The target was a putative enzyme related to lactoylglutathione lyase, from Pseudomonadota.

Target sequence: MSNHNKNGAVVFVKYLERCVAFYRHTMALAVTHEEAGLVVLESDTMQLVMHAIPPSIAGTFEITDPPQPREDASVKLFFYVDDFAAARSTAAEYGGRVQAADKEWAWRGFRACDGVDPEGNVVQIRRIEY

Starting minibinder sequence: QTLREQLSGLSAAEIDKAFKANVKDYKAQVAARPDLAAELKREFKRKRMVYIQPMVSAINYERYNQ

In silico complex, binder last:
Amino acid sequence: MSNHNKNGAVVFVKYLERCVAFYRHTMALAVTHEEAGLVVLESDTMQLVMHAIPPSIAGTFEITDPPQPREDASVKLFFYVDDFAAARSTAAEYGGRVQAADKEWAWRGFRACDGVDPEGNVVQIRRIEY
Amino acid sequence: QTLREQLSGLSAAEIDKAFKANVKDYKAQVAARPDLAAELKREFKRKRMVYIQPMVSAINYERYNQ
Repeated sequence: MSNHNKNGAVVFVKYLERCVAFYRHTMALAVTHEEAGLVVLESDTMQLVMHAIPPSIAGTFEITDPPQPREDASVKLFFYVDDFAAARSTAAEYGGRVQAADKEWAWRGFRACDGVDPEGNVVQIRRIEY
Repeated sequence: QTLREQLSGLSAAEIDKAFKANVKDYKAQVAARPDLAAELKREFKRKRMVYIQPMVSAINYERYNQ
């Protein structure tokens, strides 16, 4: 049982298992709860709830391969990872993408790089830059 | 009354019915005005996003409060 006293986010996805695999492996999160239509992923510092989009709504659109970044996204989730090269490789393996190293930038003591999950939700990986 | 306000407090089944009616309306609008198809599609996509959160909330309420 995980500690529910963590900050987090809920992400709505069409292909739940595929997106769970992406976040689990790319962002080094652990699955702490599963039920029909919902999976909870956690690190020591955050909780990510992956929720399936109801079938009647999900049936009205398709996800491209490769995924197209969502043009109107107003939220960008970020995740601290230990190794950007490993995250890039894993993201590609699990249907997403992290931008190449020449797109990295540094700000306020961290280095960051943007990417997309398997459904085009924009994400960012970060690491502390000493 | 906004779409978000109209969906507030409805059951999951009622929101699903409303969404299906919205799909039917969208298809009728495109059929009537194919010259506006791109604009109508953008509006449909925007409205579709408004349905997701209240439908999910209603599903979860009904699942966990029975």

All structures were predicted, and every verdict on binding was computed from their interfaces rather than measured.

## Variant 1: D16->Y

D16, in the binder's second helix, formed a hydrogen bond with target S56. The D16->Y variant looked like a worse binder than the starting design in the prediction. It could not be placed reliably on the target, perhaps because bulky tyrosine could not reproduce the short aspartate's bond.

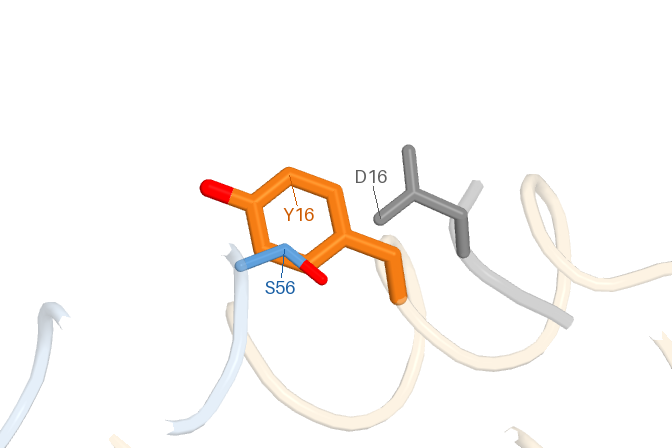
D16->Y beside target S56, with the old side chain gray, the new one orange and the target blue. Only one of the repeated predictions is pictured each time, with dashes for its possible hydrogen bonds; some don't hold up in repeat predictions, and the text doesn't count them.

## Variant 2: M49->Q/N60->H/Y64->H

In the binder's third helix, M49 grazed target R70, N60 hydrogen-bonded to target H51, and Y64 both bonded to and lay against target E35. Introducing these mutations decreased the predicted affinity. No dependable binding mode emerged, and the loss could not be assigned to any one mutation.

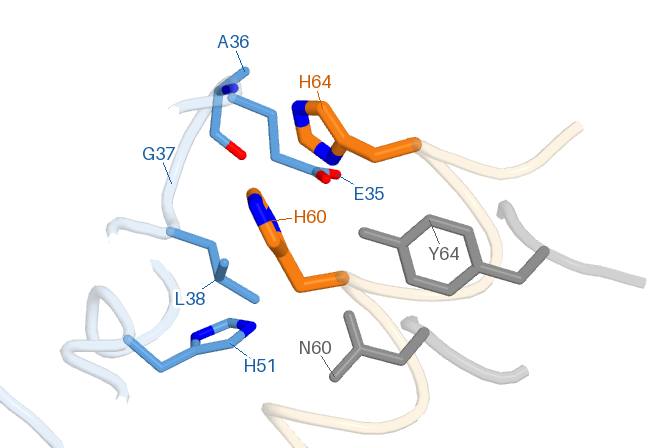
N60->H/Y64->H laid onto the earlier design's pose, near target E35, L38 and H51.

## Variant 3: Q53->H/S57->N

Binder Q53 brushed target F12, while binder S57 had no lasting contact. The modeled complex suggested that the pair did not change binding, and it was not kept. H53 also only brushed F12, so both positions probably remained peripheral.

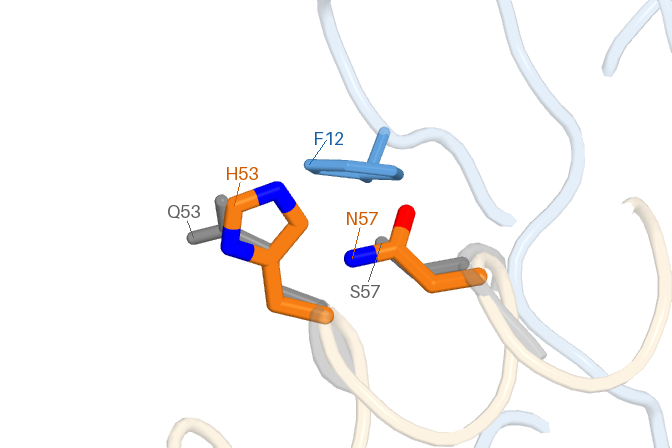
Q53->H/S57->N with target F12.

## Variant 4: M55->S

Binder M55 rested against target P54 and I57. Per the model, M55->S probably left recognition intact, and the starting sequence remained the working design. Serine scarcely reached those residues, but binder F44 now packed against target T60, which may have offset the loss.

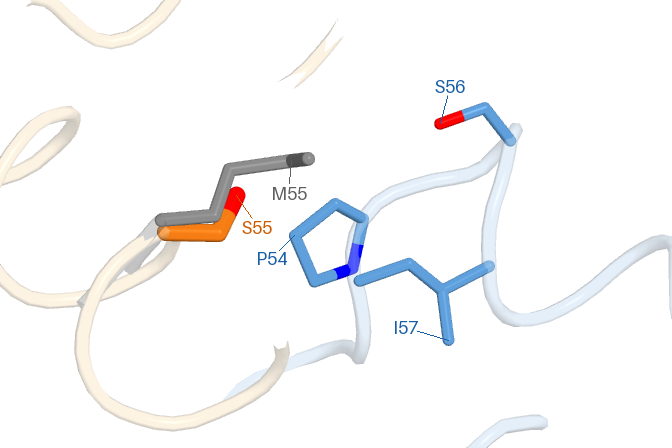
M55->S near target P54, S56 and I57.

## Variant 5: F19->L/F44->V/Y51->F

Binder F19 covered S56, I57 and T60 on a target helix, while binder F44 and Y51 lightly touched T60 and I57, respectively. This variant was predicted to be a worse binder than the working design. Its placement was uncertain. Shrinking two aromatic side chains may have left the target helix poorly covered, although no mutation was isolated.

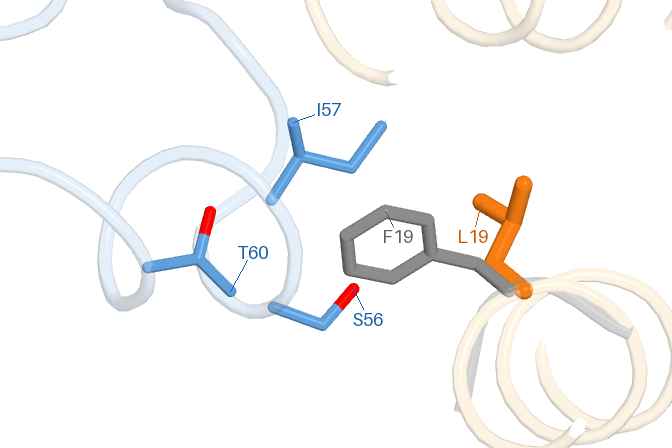
F19->L laid onto the earlier design's pose, with target S56, I57 and T60.

## Variant 6: V56->W/R63->P/Y64->W

Binder V56 sat among target F12, H51 and P54. Binder R63 formed a salt bridge with target E35 and a hydrogen bond to the target backbone at A36, and binder Y64 also bonded to E35. Predicted binding after these mutations was weaker. The model found no convincing arrangement. Proline cannot form a salt bridge and tends to disrupt helices, and either tryptophan may have been too large.

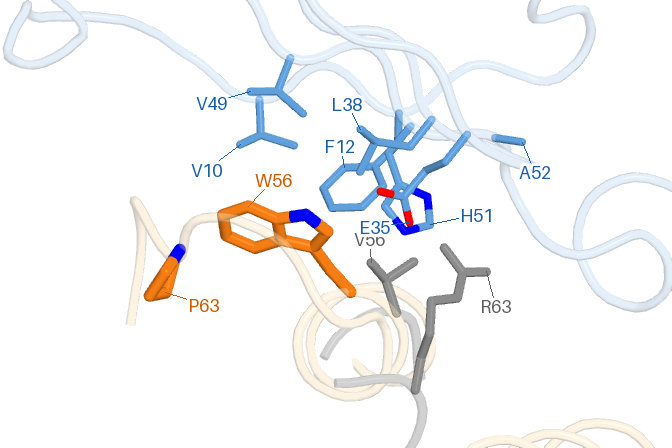
V56->W/R63->P amid target residues including F12, E35, L38 and H51.

## Variant 7: D16->T/V56->M

Binder D16 bonded to target S56, and binder V56 contacted target F12, H51 and P54. In the model, the variant looked like a worse binder than the working design. Its contacts could not be established. A lost hydrogen bond or crowding by the longer methionine could each have contributed.

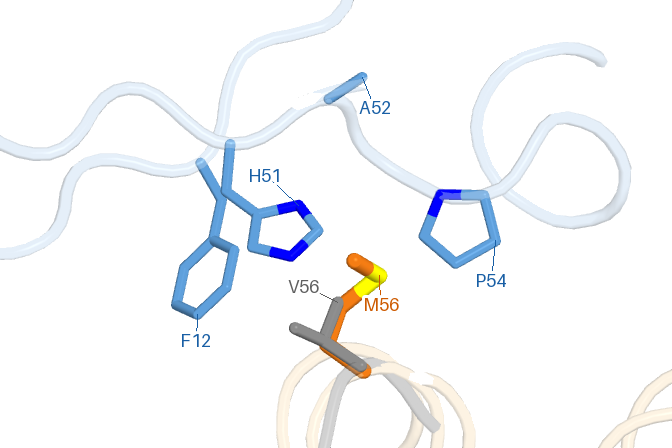
V56->M with target F12, H51, A52 and P54.

## Variant 8: Q53->H/P54->K/M55->S

Binder Q53 skimmed target F12, the binder's own P54 had no steady partner, and binder M55 leaned on target P54 and I57. Introducing the three mutations greatly increased the predicted affinity, and this variant became the working design.

H53 now packed against target F12, S55 made only glancing contact, and K54 made no persistent contact. Since Q53->H and M55->S had appeared in neutral variants, the difference plausibly involved P54->K, alone or in concert with them. Proline lacks the backbone NH that a helix needs for hydrogen bonding, so replacing it may have steadied the third helix and seated its neighbors better.

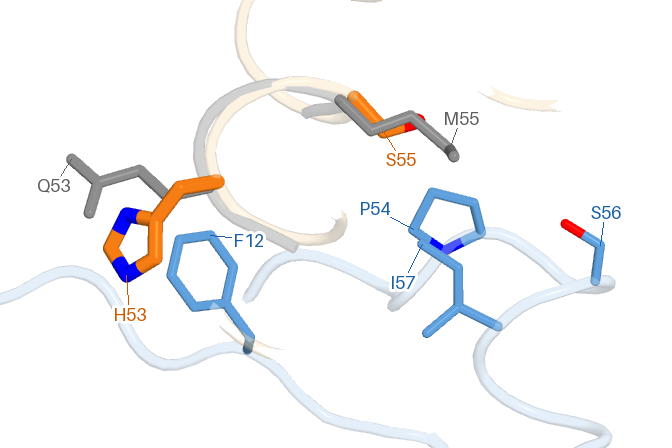
Q53->H/M55->S with target F12, P54, S56 and I57.

## Variant 9: Y64->H

Binder Y64 lay against target E35 and hydrogen-bonded to it. The modeled complex suggested that Y64->H tightened binding, and the mutation was carried forward. Histidine kept the hydrogen bond without the packing, while binder V56 and I59 lost their packing against target P54. These contacts did not explain the gain. The same mutation had been part of variant 2, showing that an unfavorable combination need not condemn each member.

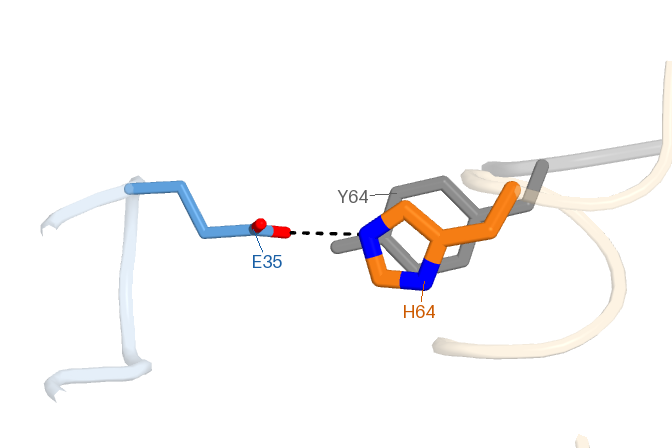
Y64->H beside target E35.

## Variant 10: D16->T/F19->Y

Binder D16 bonded to target S56, and binder F19 spanned target S56, I57 and T60. Per the model, the pair probably impaired recognition severely. T16 hardly reached S56. Y19 packed against I57 and T60 and gained a hydrogen bond to T60, but binder R48 lost its bonds to that residue and binder F44 lost its packing there. The added hydroxyl may have displaced a better arrangement around T60, though D16->T could have shared the blame. Renewed packing of binder V56 and I59 against target P54 did not compensate.

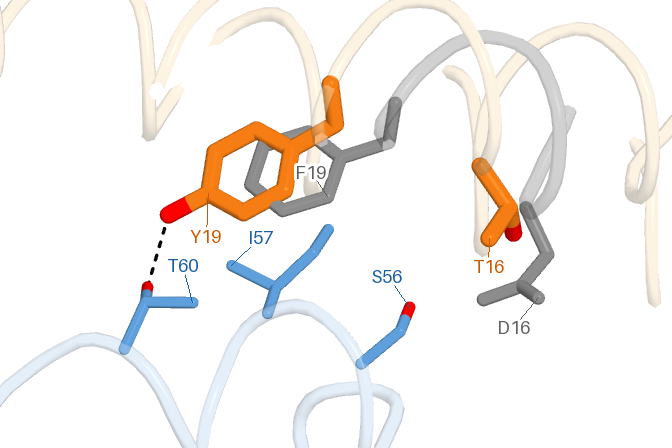
D16->T/F19->Y with target S56, I57 and T60.

## Variant 11: F19->M/I52->L

Binder F19 lay along the target helix, and binder I52 nestled against target F12, I53 and I57. The variant was computed to be a worse binder than the working design. L52 retained the same partners, whereas M19 kept target S56 and I57 but lost T60. Binder K20 newly touched S56. Losing the aromatic ring was a likely cost, although leucine's different branching may also have mattered.

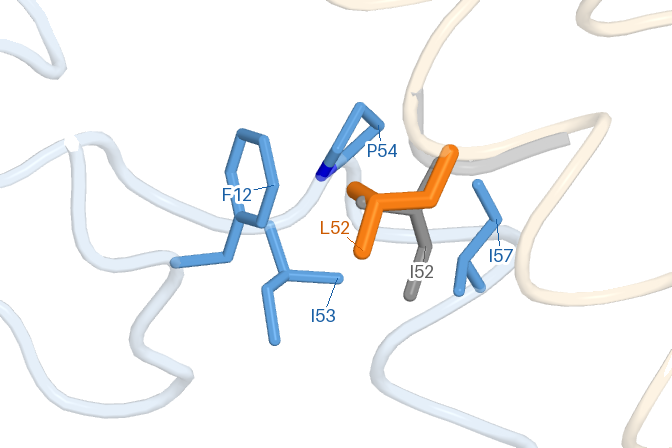
I52->L among target F12, I53, P54 and I57.

## Variant 12: F44->M/N60->D

Binder F44 packed against target T60, and binder N60 bonded to target H51. Modeled binding after the two mutations was much weaker. M44 had no stable contact, though D60 kept the bond to H51 and binder K45 gained a salt bridge with target D72. The penalty may have come from lost packing at T60, from placing a charge near the nonpolar target L38, or from both.

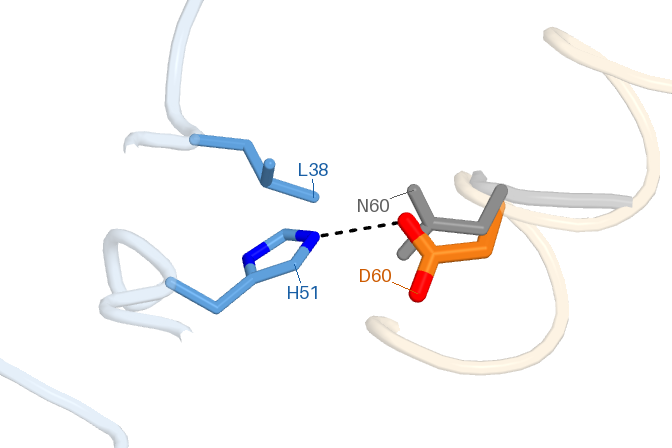
N60->D beside target L38 and H51.

## Variant 13: K24->A

K24, in the binder's second helix, had no consistent contact with the target. The K24->A variant looked like neither a better nor a worse binder in the prediction, and was not retained. Alanine likewise found no partner, as expected of a position outside the interface.

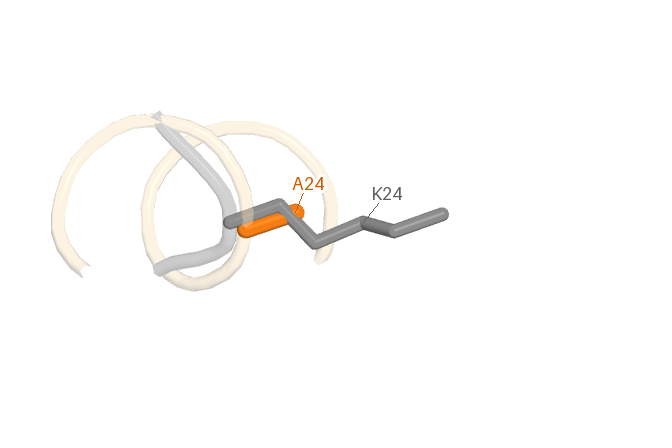
K24->A, with no target residue close enough to be drawn.

## Variant 14: F44->D/I52->F/H64->N

Binder F44 touched target T60, binder I52 fitted against target F12, I53 and I57, and binder H64 bonded to target E35. Introducing these mutations sharply decreased the predicted affinity. No trustworthy complex resulted. A charge replacing a ring, a ring crowding a nonpolar cluster, and a shorter hydrogen-bond donor were all plausible causes.

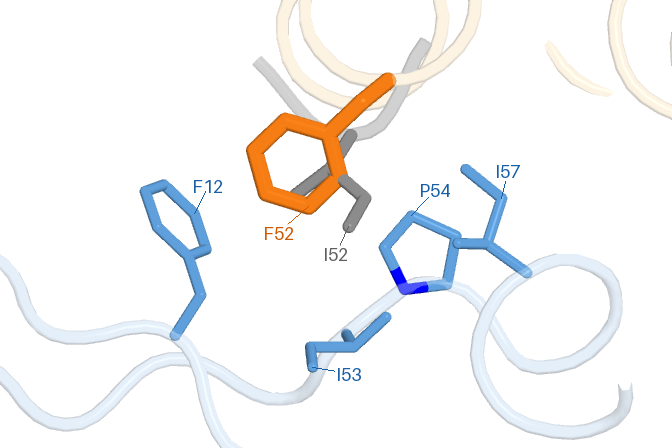
I52->F among target F12, I53, P54 and I57.

## Variant 15: F19->S/R48->N/N60->H

Binder F19 covered the target helix, and binder N60 bonded to target H51. Binder R48 ran along target I57 and F61 and bonded to the side chain and backbone of target T60. The modeling suggested that these mutations greatly loosened binding. The binder's position was unresolved. Serine and asparagine were probably too small to replace F19 and R48, while the role of N60->H could not be separated.

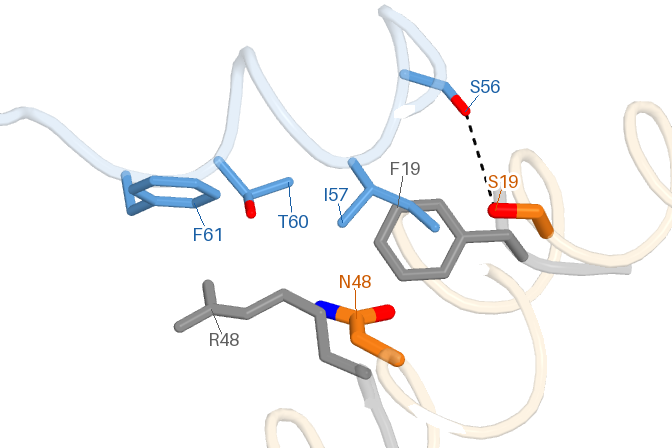
F19->S/R48->N with target S56, I57, T60 and F61.

## Variant 16: L36->K/N60->L

L36, in a binder loop, had no regular target partner, and binder N60 hydrogen-bonded to target H51. Per the model, the pair probably enhanced recognition, and both mutations entered the working design.

L60 exchanged the hydrogen bond for packing against target L38 and H51. Binder V56 regained target P54, and binder R63 added packing against target A36. Because K36 remained unengaged, a better nonpolar match at position 60 was the likelier explanation, though neither mutation was tested alone.

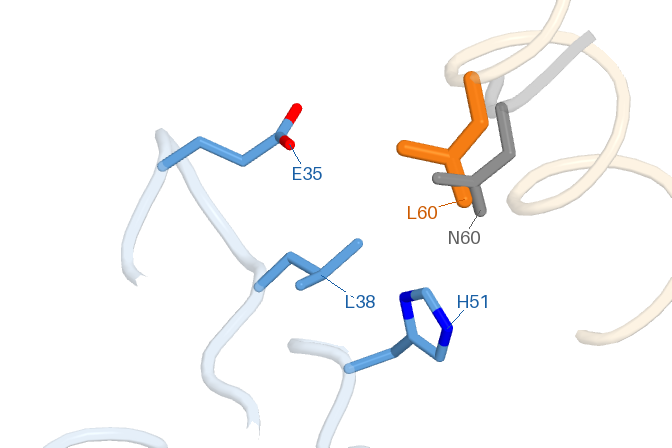
N60->L near target E35, L38 and H51.

## Variant 17: F19->M

Binder F19 still lay across target S56, I57 and T60. Predicted binding after F19->M was much weaker. Methionine packed only against I57. This single mutation suggested that the broad, rigid phenyl ring covered the target helix in a way a flexible chain could not, consistent with the setbacks in every other variant that replaced F19.

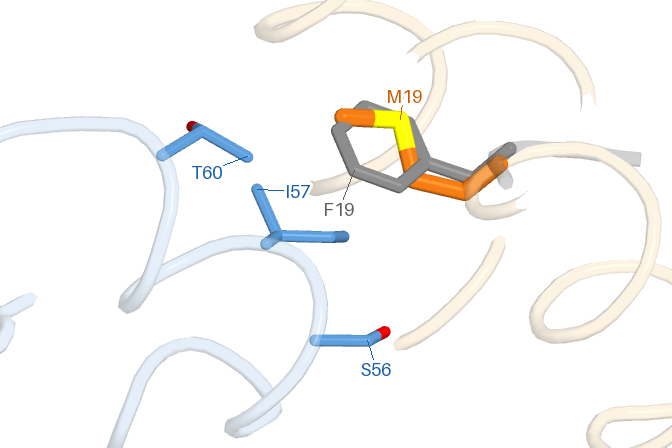
F19->M with target S56, I57 and T60.

## The resulting design

Variant 16 was the best design overall. It carried L36->K/Q53->H/P54->K/M55->S/N60->L/Y64->H and was predicted to bind far better than the start, with a confidently modeled interface.

Final sequence: QTLREQLSGLSAAEIDKAFKANVKDYKAQVAARPDKAAELKREFKRKRMVYIHKSVSAILYERHNQ

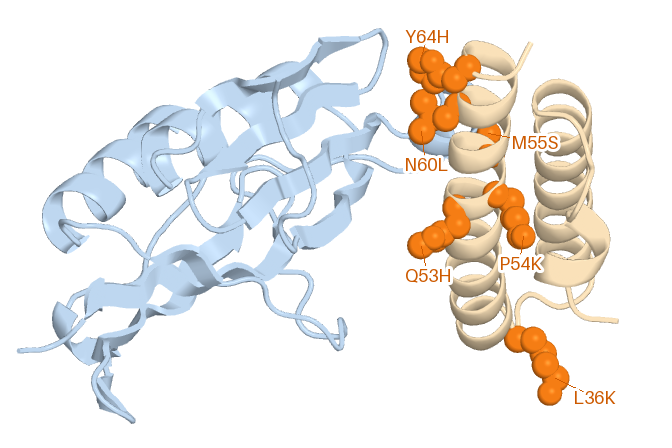
The whole final complex, with the target pale blue, the binder pale orange and the side chains that differ from the start as orange spheres.

At the target helix, the predictions favored phenylalanine at binder position 19 and aspartate at 16 to bond with target S56. Binder F44 and the long, hydrogen-bonding R48 completed the hold on target T60, although these two were only mutated in combinations.

Around target F12, I53, P54 and I57, the favored design offered branched nonpolar side chains at binder positions 52, 56 and 59, with binder H53 against F12 and no proline at binder position 54. Farther along, it placed binder L60 against target L38 and H51, and met target E35 with a positive charge from binder R63 and a hydrogen bond from binder H64.

The predictions disfavored replacing binder F19 or D16. They also went against combinations that enlarged binder residues 52 or 56, shortened 48, or put aspartate at 44 or 60 or proline at 63.